Client: The target is an archaeal MCM winged-helix domain-containing protein, with this sequence: MDEADFEELMRIQRMMARRVASESETDSKIKLMDIINELVTDKNKKVHKEAVLLEAQAQGMSEAEVDRVIRSLKDDHMIIEPEEGFIRRA

The starting minibinder is: MRRRRLRKNLKVAERGIRIIGQAIEKLERENKNGSPEIRAFIRQLKRLFFQLIAYRKELQRQLAQ

Structure prediction before any mutation:
Amino acid sequence: MDEADFEELMRIQRMMARRVASESETDSKIKLMDIINELVTDKNKKVHKEAVLLEAQAQGMSEAEVDRVIRSLKDDHMIIEPEEGFIRRA
Amino acid sequence: MRRRRLRKNLKVAERGIRIIGQAIEKLERENKNGSPEIRAFIRQLKRLFFQLIAYRKELQRQLAQ
Repeated sequence: MDEADFEELMRIQRMMARRVASESETDSKIKLMDIINELVTDKNKKVHKEAVLLEAQAQGMSEAEVDRVIRSLKDDHMIIEPEEGFIRRA
Repeated sequence: MRRRRLRKNLKVAERGIRIIGQAIEKLERENKNGSPEIRAFIRQLKRLFFQLIAYRKELQRQLAQ
């Protein structure tokens, strides 16, 4: 990244930082992505959605919250459901 | 003028998402058991990454109007 692009990104980040309302949603997305990354192996890139749910619940997320964050991560193009009941990184 | 500015900002957001995403991937790969300081830095990059995604979604929404 050159210096001009970096300065523009930092200006945008400062502008975005004034929108504090999304911090909880961001934390939930990071948590769920970290869970998915821990469950993925070199041999098996697909993970059971139920395994993600169980681990997320162990970390304090409700089932409704997990479902909502999964949908949001799909909207972000961070994950896909290649078949029913499975998640993989996009 | 407004649409041109939106498209410019959208391109910057898309570039930032790609660059920050690649940096996170590299840092996690190189620092699997990184110090608390390294893990905190990676977490801040992850926050920026999702903020840029949210910004891109808003720019796309405004361009669709």

Consultant: All structures and binding outcomes here are computed predictions, not measurements.

Client: Does p.Phe49Tyr/p.Tyr55Ser make the binder less effective in the predictions?

Consultant: No, about equally effective, so the starting design remains the current lead. In the binder's second helix, Tyr49 rests against target Met78 just as phenylalanine does. The small Ser55 keeps target Met16 but gives up Ile12 and Met15, and binder Arg15 loses its salt bridge to target Asp5. A ring at 55 appears dispensable in this setting.

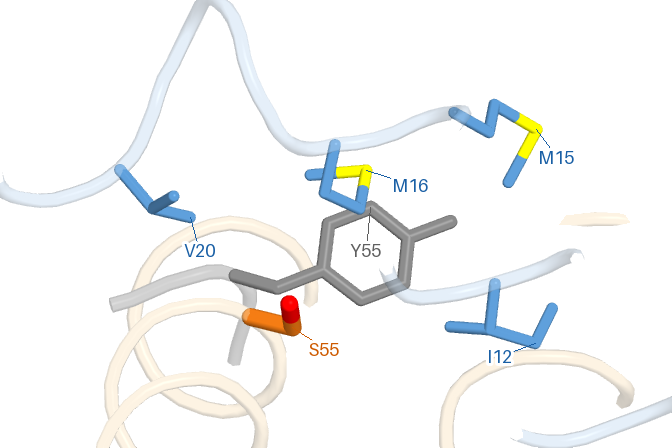
The change p.Tyr55Ser near target Ile12, Met15 and Met16, with the old side chain gray, the new one orange and target residues blue. Only one of the repeated predictions is pictured each time, with dashes for its possible hydrogen bonds; a bond that most other predictions lack is treated as absent in the text.

Client: Is p.Glu28Asp worth pursuing for predicted binding?

Consultant: Not for binding; it is essentially unchanged. Glu28, in the binder's first helix, sits near the similarly negative target Asp34. Aspartate is shorter but leaves that charge nearby, so any repulsion probably persists. Binder Arg47 also slips off target Thr26.

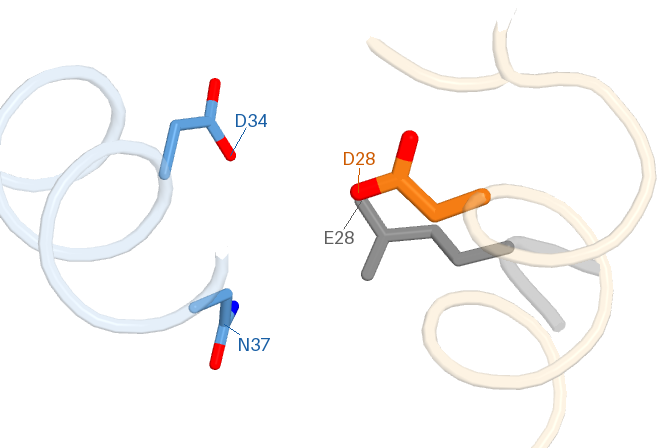
The change p.Glu28Asp with target Asp34 and Asn37.

Client: Is p.Lys8Arg/p.Gly16Phe a predicted gain or loss?

Consultant: Seemingly neither. Both changes are in the first helix, where neither lysine nor arginine at 8 steadily engages the target. Phe16 leans on target Leu9, which glycine only grazes. Binder Leu48 also gains Leu9, while binder Ile19 leaves target Met1. The added hydrophobic contact brings no net benefit.

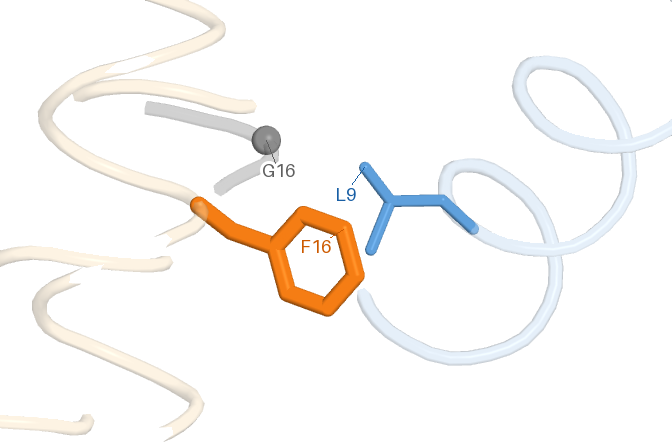
The change p.Gly16Phe beside target Leu9.

Client: Is p.Lys8Arg/p.Tyr55Phe expected to bind worse than the current lead?

Consultant: No, they are comparable. Arg8 again finds no steady partner. Without the hydroxyl, Phe55 retains target Met15 and Met16 but loses Ile12. Other contacts reshuffle: binder Asn9 and Leu52 reach those methionines, while the Arg15 bridge to target Asp5 is among the losses. These shifts may simply cancel.

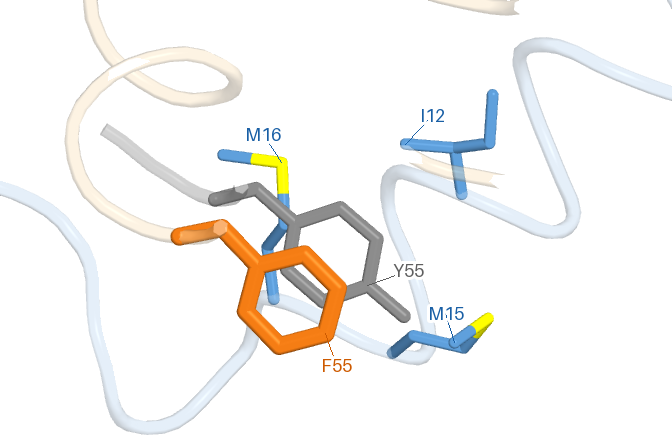
The change p.Tyr55Phe with target Ile12, Met15 and Met16.

Client: Does p.Lys46Val/p.Phe49Tyr weaken modelled binding?

Consultant: Yes, severely; the binder can no longer be placed reliably on the target. In the current lead, second-helix Lys46 lays its hydrocarbon stem against target Ile30 and pairs its positive tip with Asp34. Valine has neither that reach nor that charge. Since Tyr49 is tolerated in another pairing, suspicion falls on Val46.

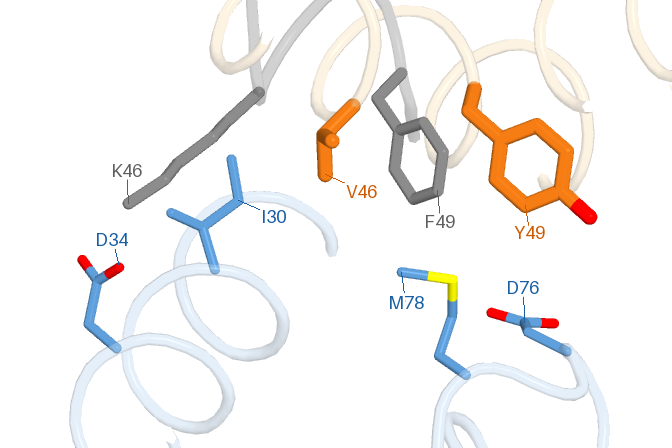
The changes p.Lys46Val/p.Phe49Tyr with target Ile30, Asp34, Asp76 and Met78.

Client: Do the predictions make p.Arg7Glu/p.Ile19Thr worth pursuing?

Consultant: Not for binding, which stays about level. Binder position 7 has no steady target partner with either charge. Further along the first helix, the smaller, more polar Thr19 gives up isoleucine's contact with target Met1, which apparently contributes little in this design.

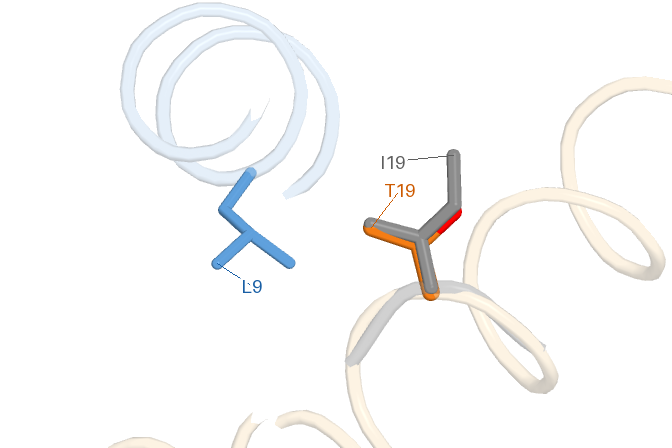
The change p.Ile19Thr near target Leu9, with the old binder laid onto the new pose.

Client: Would you call p.Lys46Asn a gain or a loss for computed binding?

Consultant: A large loss, with no dependable bound arrangement. This change stands alone, so it shows that the design depends on binder position 46. Asparagine is polar but short and neutral, and probably replaces neither lysine's bridge to target Asp34 nor its contact with Ile30.

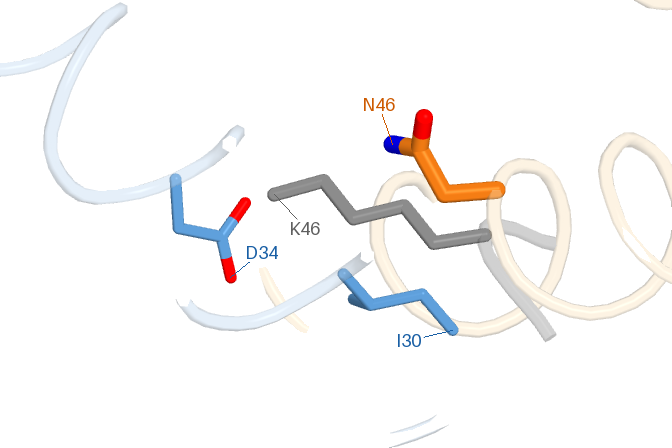
The change p.Lys46Asn with target Ile30 and Asp34.

Client: Is p.Arg43Tyr/p.Leu48Ile predicted to bind worse than the current lead?

Consultant: No, better, and it becomes the current lead. In the second helix, Arg43 forms a salt bridge with target Asp27. Tyr43 holds the same partner through a hydrogen bond and adds contact with target Ile30, suiting a spot where an acid adjoins a hydrophobic side chain. Ile48 meets target Gln13 as leucine does. The tyrosine offers the more visible explanation, but neither change is isolated.

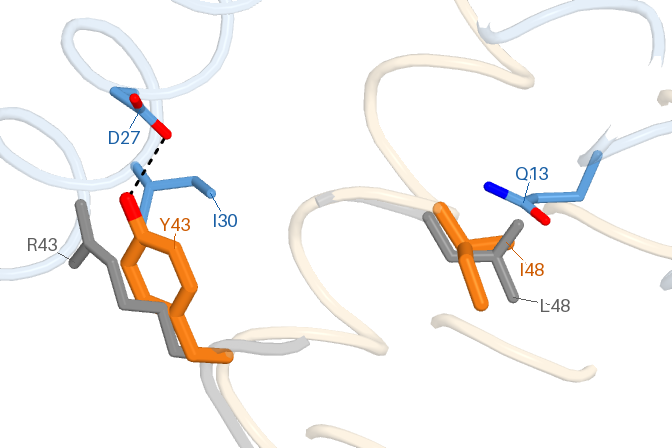
The changes p.Arg43Tyr/p.Leu48Ile with target Gln13, Asp27 and Ile30.

Client: Does p.Phe50Leu/p.Leu52Met leave the binder less effective, as modelled?

Consultant: Yes, less effective, so it is dropped. Second-helix Phe50 nestles among target Lys29, Ile30, Leu73 and Met78. Leucine picks up Thr26 but no longer reaches Leu73. Met52 engages target Ile12 and Met16, where leucine only brushes Ile12, while binder Tyr55 trades Ile12 for Arg19. Poorer filling of the hollow around position 50 plausibly outweighs the additions.

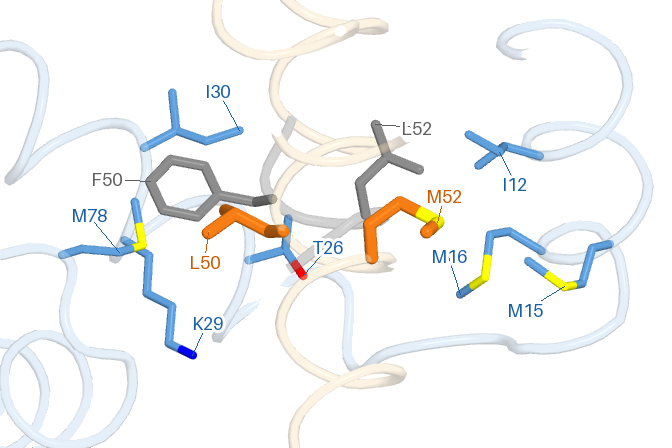
The changes p.Phe50Leu/p.Leu52Met with target Ile12, Met16, Thr26, Lys29, Ile30 and Met78.

Client: Is p.Ile48Asn worth taking forward on predicted binding?

Consultant: Yes, it is expected to bind better and becomes the current lead, retaining Tyr43. Ile48 presses against target Gln13, whereas Asn48 hardly meets it. The gains appear elsewhere: binder Gln51 hydrogen-bonds to the backbone of target loop residues Val20 and Ala21, and binder Ile19 reaches target Leu9. Binder Val12 and Tyr55 lose target Glu8 and Ile12, respectively. Removing a hydrophobic group from beside polar Gln13 may let the helix settle against the loop.

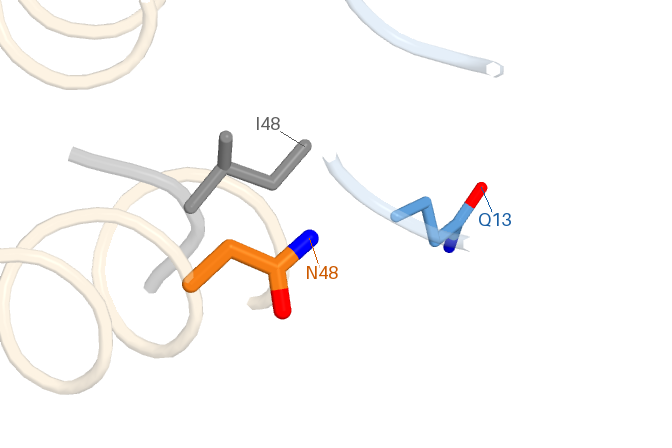
The change p.Ile48Asn beside target Gln13.

Client: In the predictions, is p.Phe50Leu/p.Ala54Ser a gain or a loss?

Consultant: A heavy loss. Leu50 again adds target Thr26 but misses Leu73. One helical turn along, Ala54 tucks its methyl group against target Val20, while polar Ser54 makes no lasting contact. Binder Gln51 also loses its hydrogen bonds to the loop. Both the hollow and the loop seem less well held, though the blame cannot be divided between the changes.

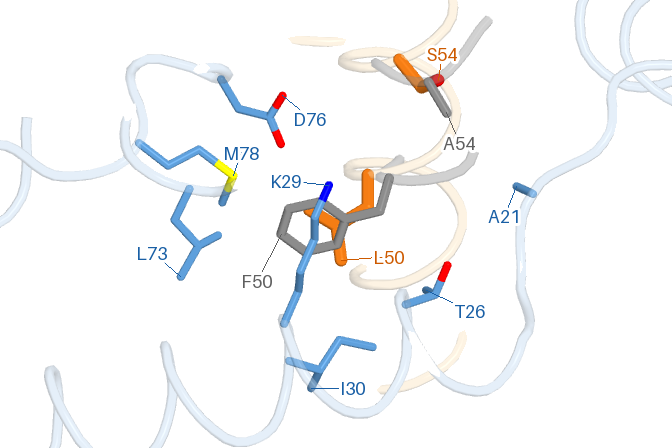
The changes p.Phe50Leu/p.Ala54Ser with target Ala21, Lys29, Ile30, Leu73 and Met78.

Client: Is p.Gln51Ile worse than the current lead in computed binding?

Consultant: Yes, worse. Binder Gln51 lies against target Arg19 and Ala21 while hydrogen-bonding to the Val20 and Ala21 backbone. Isoleucine touches Val20, but its side chain cannot form those bonds. Binder Tyr55 also loses Val20, and Ile19 loses target Leu9. This single change suggests that the loop's backbone needs a polar partner.

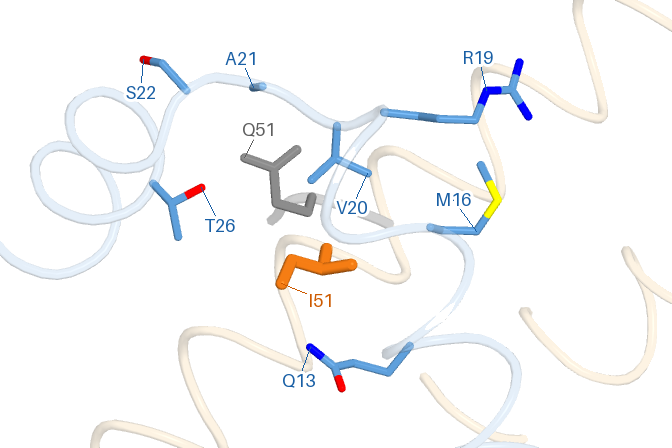
The change p.Gln51Ile with target Arg19, Val20 and Ala21.

Client: Does p.Arg47Tyr/p.Ala54Leu reduce the binder's predicted effectiveness?

Consultant: Yes, greatly. Second-helix Arg47 forms salt bridges with target Glu23 and Asp27. Tyr47 keeps target Thr26 and adds Ile30, but forfeits the charge pairing. Bulkier Leu54 leaves target Val20 and only skims Glu23, and binder Gln51 and Tyr55 lose Val20 too. Binder Leu45 gains target Leu9 and Gln13 without rescuing the design. Lost charge, crowding at the loop or both could be responsible.

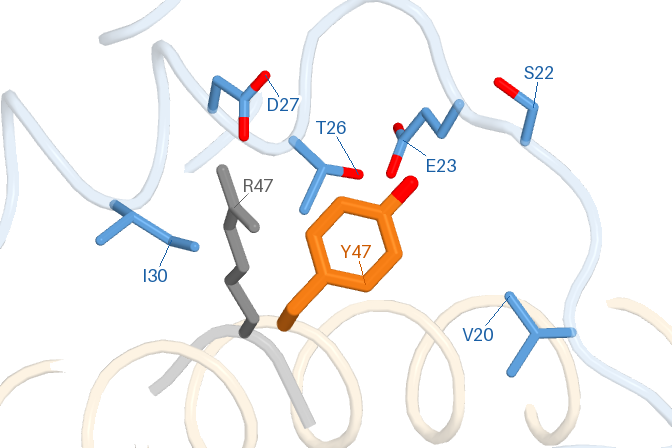
The change p.Arg47Tyr with target Glu23, Thr26, Asp27 and Ile30.

Client: Is p.Ile19Leu/p.Lys46Arg worth pursuing, going by modelled binding?

Consultant: No, it is far worse, and its position on the target becomes uncertain. In the current lead, Ile19 contacts target Glu8 and Leu9, and Lys46 spans target Ile30 and Asp34. Arginine preserves the charge, but its broader tip may fit poorly. That would agree with the other replacements at 46, although Leu19 could contribute and there are no reliable new contacts to judge by.

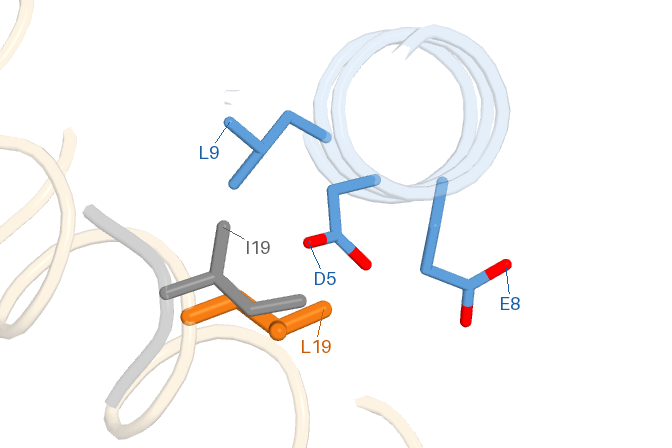
The change p.Ile19Leu with target Asp5, Glu8 and Leu9.

Client: Do you see p.Ile19Thr/p.Phe49Asp as a predicted gain or loss?

Consultant: A major loss. Thr19 leaves target Glu8 and Leu9 and only just reaches Met1. Asp49 abandons target Met78, a hydrophobic partner ill suited to a charged group. Binder Gln51 loses its loop bonds, though Arg56 gains a hydrogen bond to the target Asp76 backbone. Asp49 is the likelier cause, but Thr19's earlier tolerance comes from a design where position 19 has different contacts.

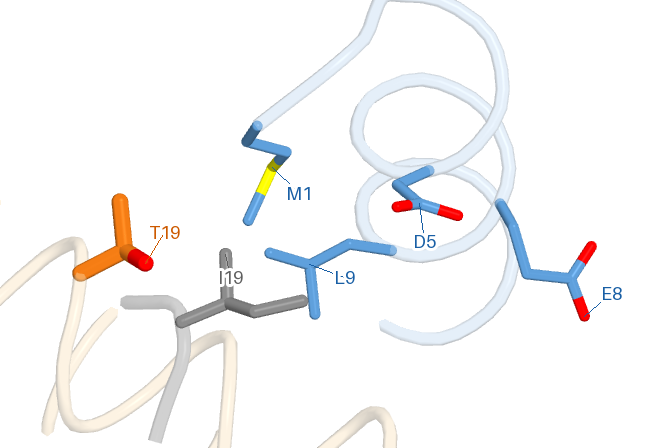
The change p.Ile19Thr with target Met1, Glu8 and Leu9.

Client: Is p.Val12Gln/p.Gly16Asn expected to be a worse binder than the current lead?

Consultant: No, a better one, and it takes over as the current lead. In the first helix, Gln12 maintains valine's contact with target Met15, while Asn16 rests on target Ile12, which glycine scarcely reaches. Binder Ile20 also gains Ile12, although Ile19 loses target Leu9 and Tyr55 loses Met16. Polar side chains can offer close contact too, and fuller coverage of Ile12 may explain the gain, which belongs to the pair.

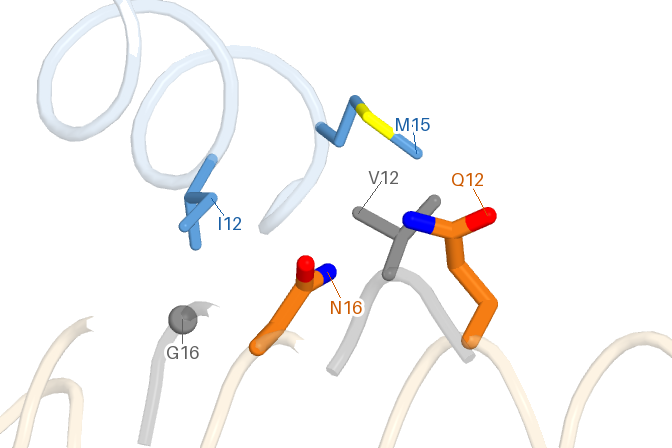
The changes p.Val12Gln/p.Gly16Asn with target Ile12 and Met15.

Client: Which design comes out best overall?

Consultant: That one, carrying p.Val12Gln/p.Gly16Asn/p.Arg43Tyr/p.Leu48Asn relative to the start. It is predicted to bind far better than the starting design, with a confidently modelled interface. Its sequence is: MRRRRLRKNLKQAERNIRIIGQAIEKLERENKNGSPEIRAFIYQLKRNFFQLIAYRKELQRQLAQ

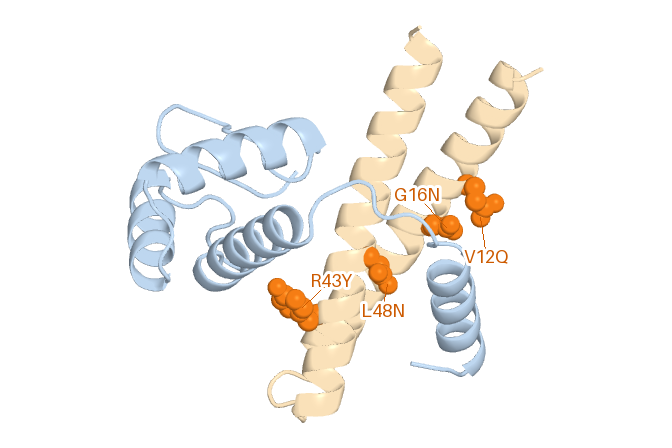
The whole final complex, with the target pale blue, the binder pale orange and side chains that differ from the start as orange spheres.

Client: What does this target want from a binder?

Consultant: The predictions favor a second helix that combines charge pairing with close hydrophobic fit. The clearest requirements are binder Lys46, spanning target Ile30 and Asp34, and Gln51, hydrogen-bonding to the target's Val20 and Ala21 backbone. Evidence from paired changes also supports a positive Arg47 for target Glu23 and Asp27, an aromatic at 49 over Met78, Phe50 reaching Leu73, and a small, nonpolar Ala54 against Val20.

They also favor binder Tyr43 across target Asp27 and Ile30, a small polar residue at 48 beside Gln13, and the first-helix pair Gln12 and Asn16 against Met15 and Ile12. Binder positions 7, 8 and 55 look tolerant in the starting design.

They argue against replacing Lys46, possibly even with arginine, or making 51 hydrophobic. More tentatively, avoid shrinking Phe50, enlarging Ala54, removing the charge at 47 or putting an acid at 49. Extra hydrophobic contact appears to be a poor trade when it costs the salt bridges or the hydrogen bonds to the target's loop.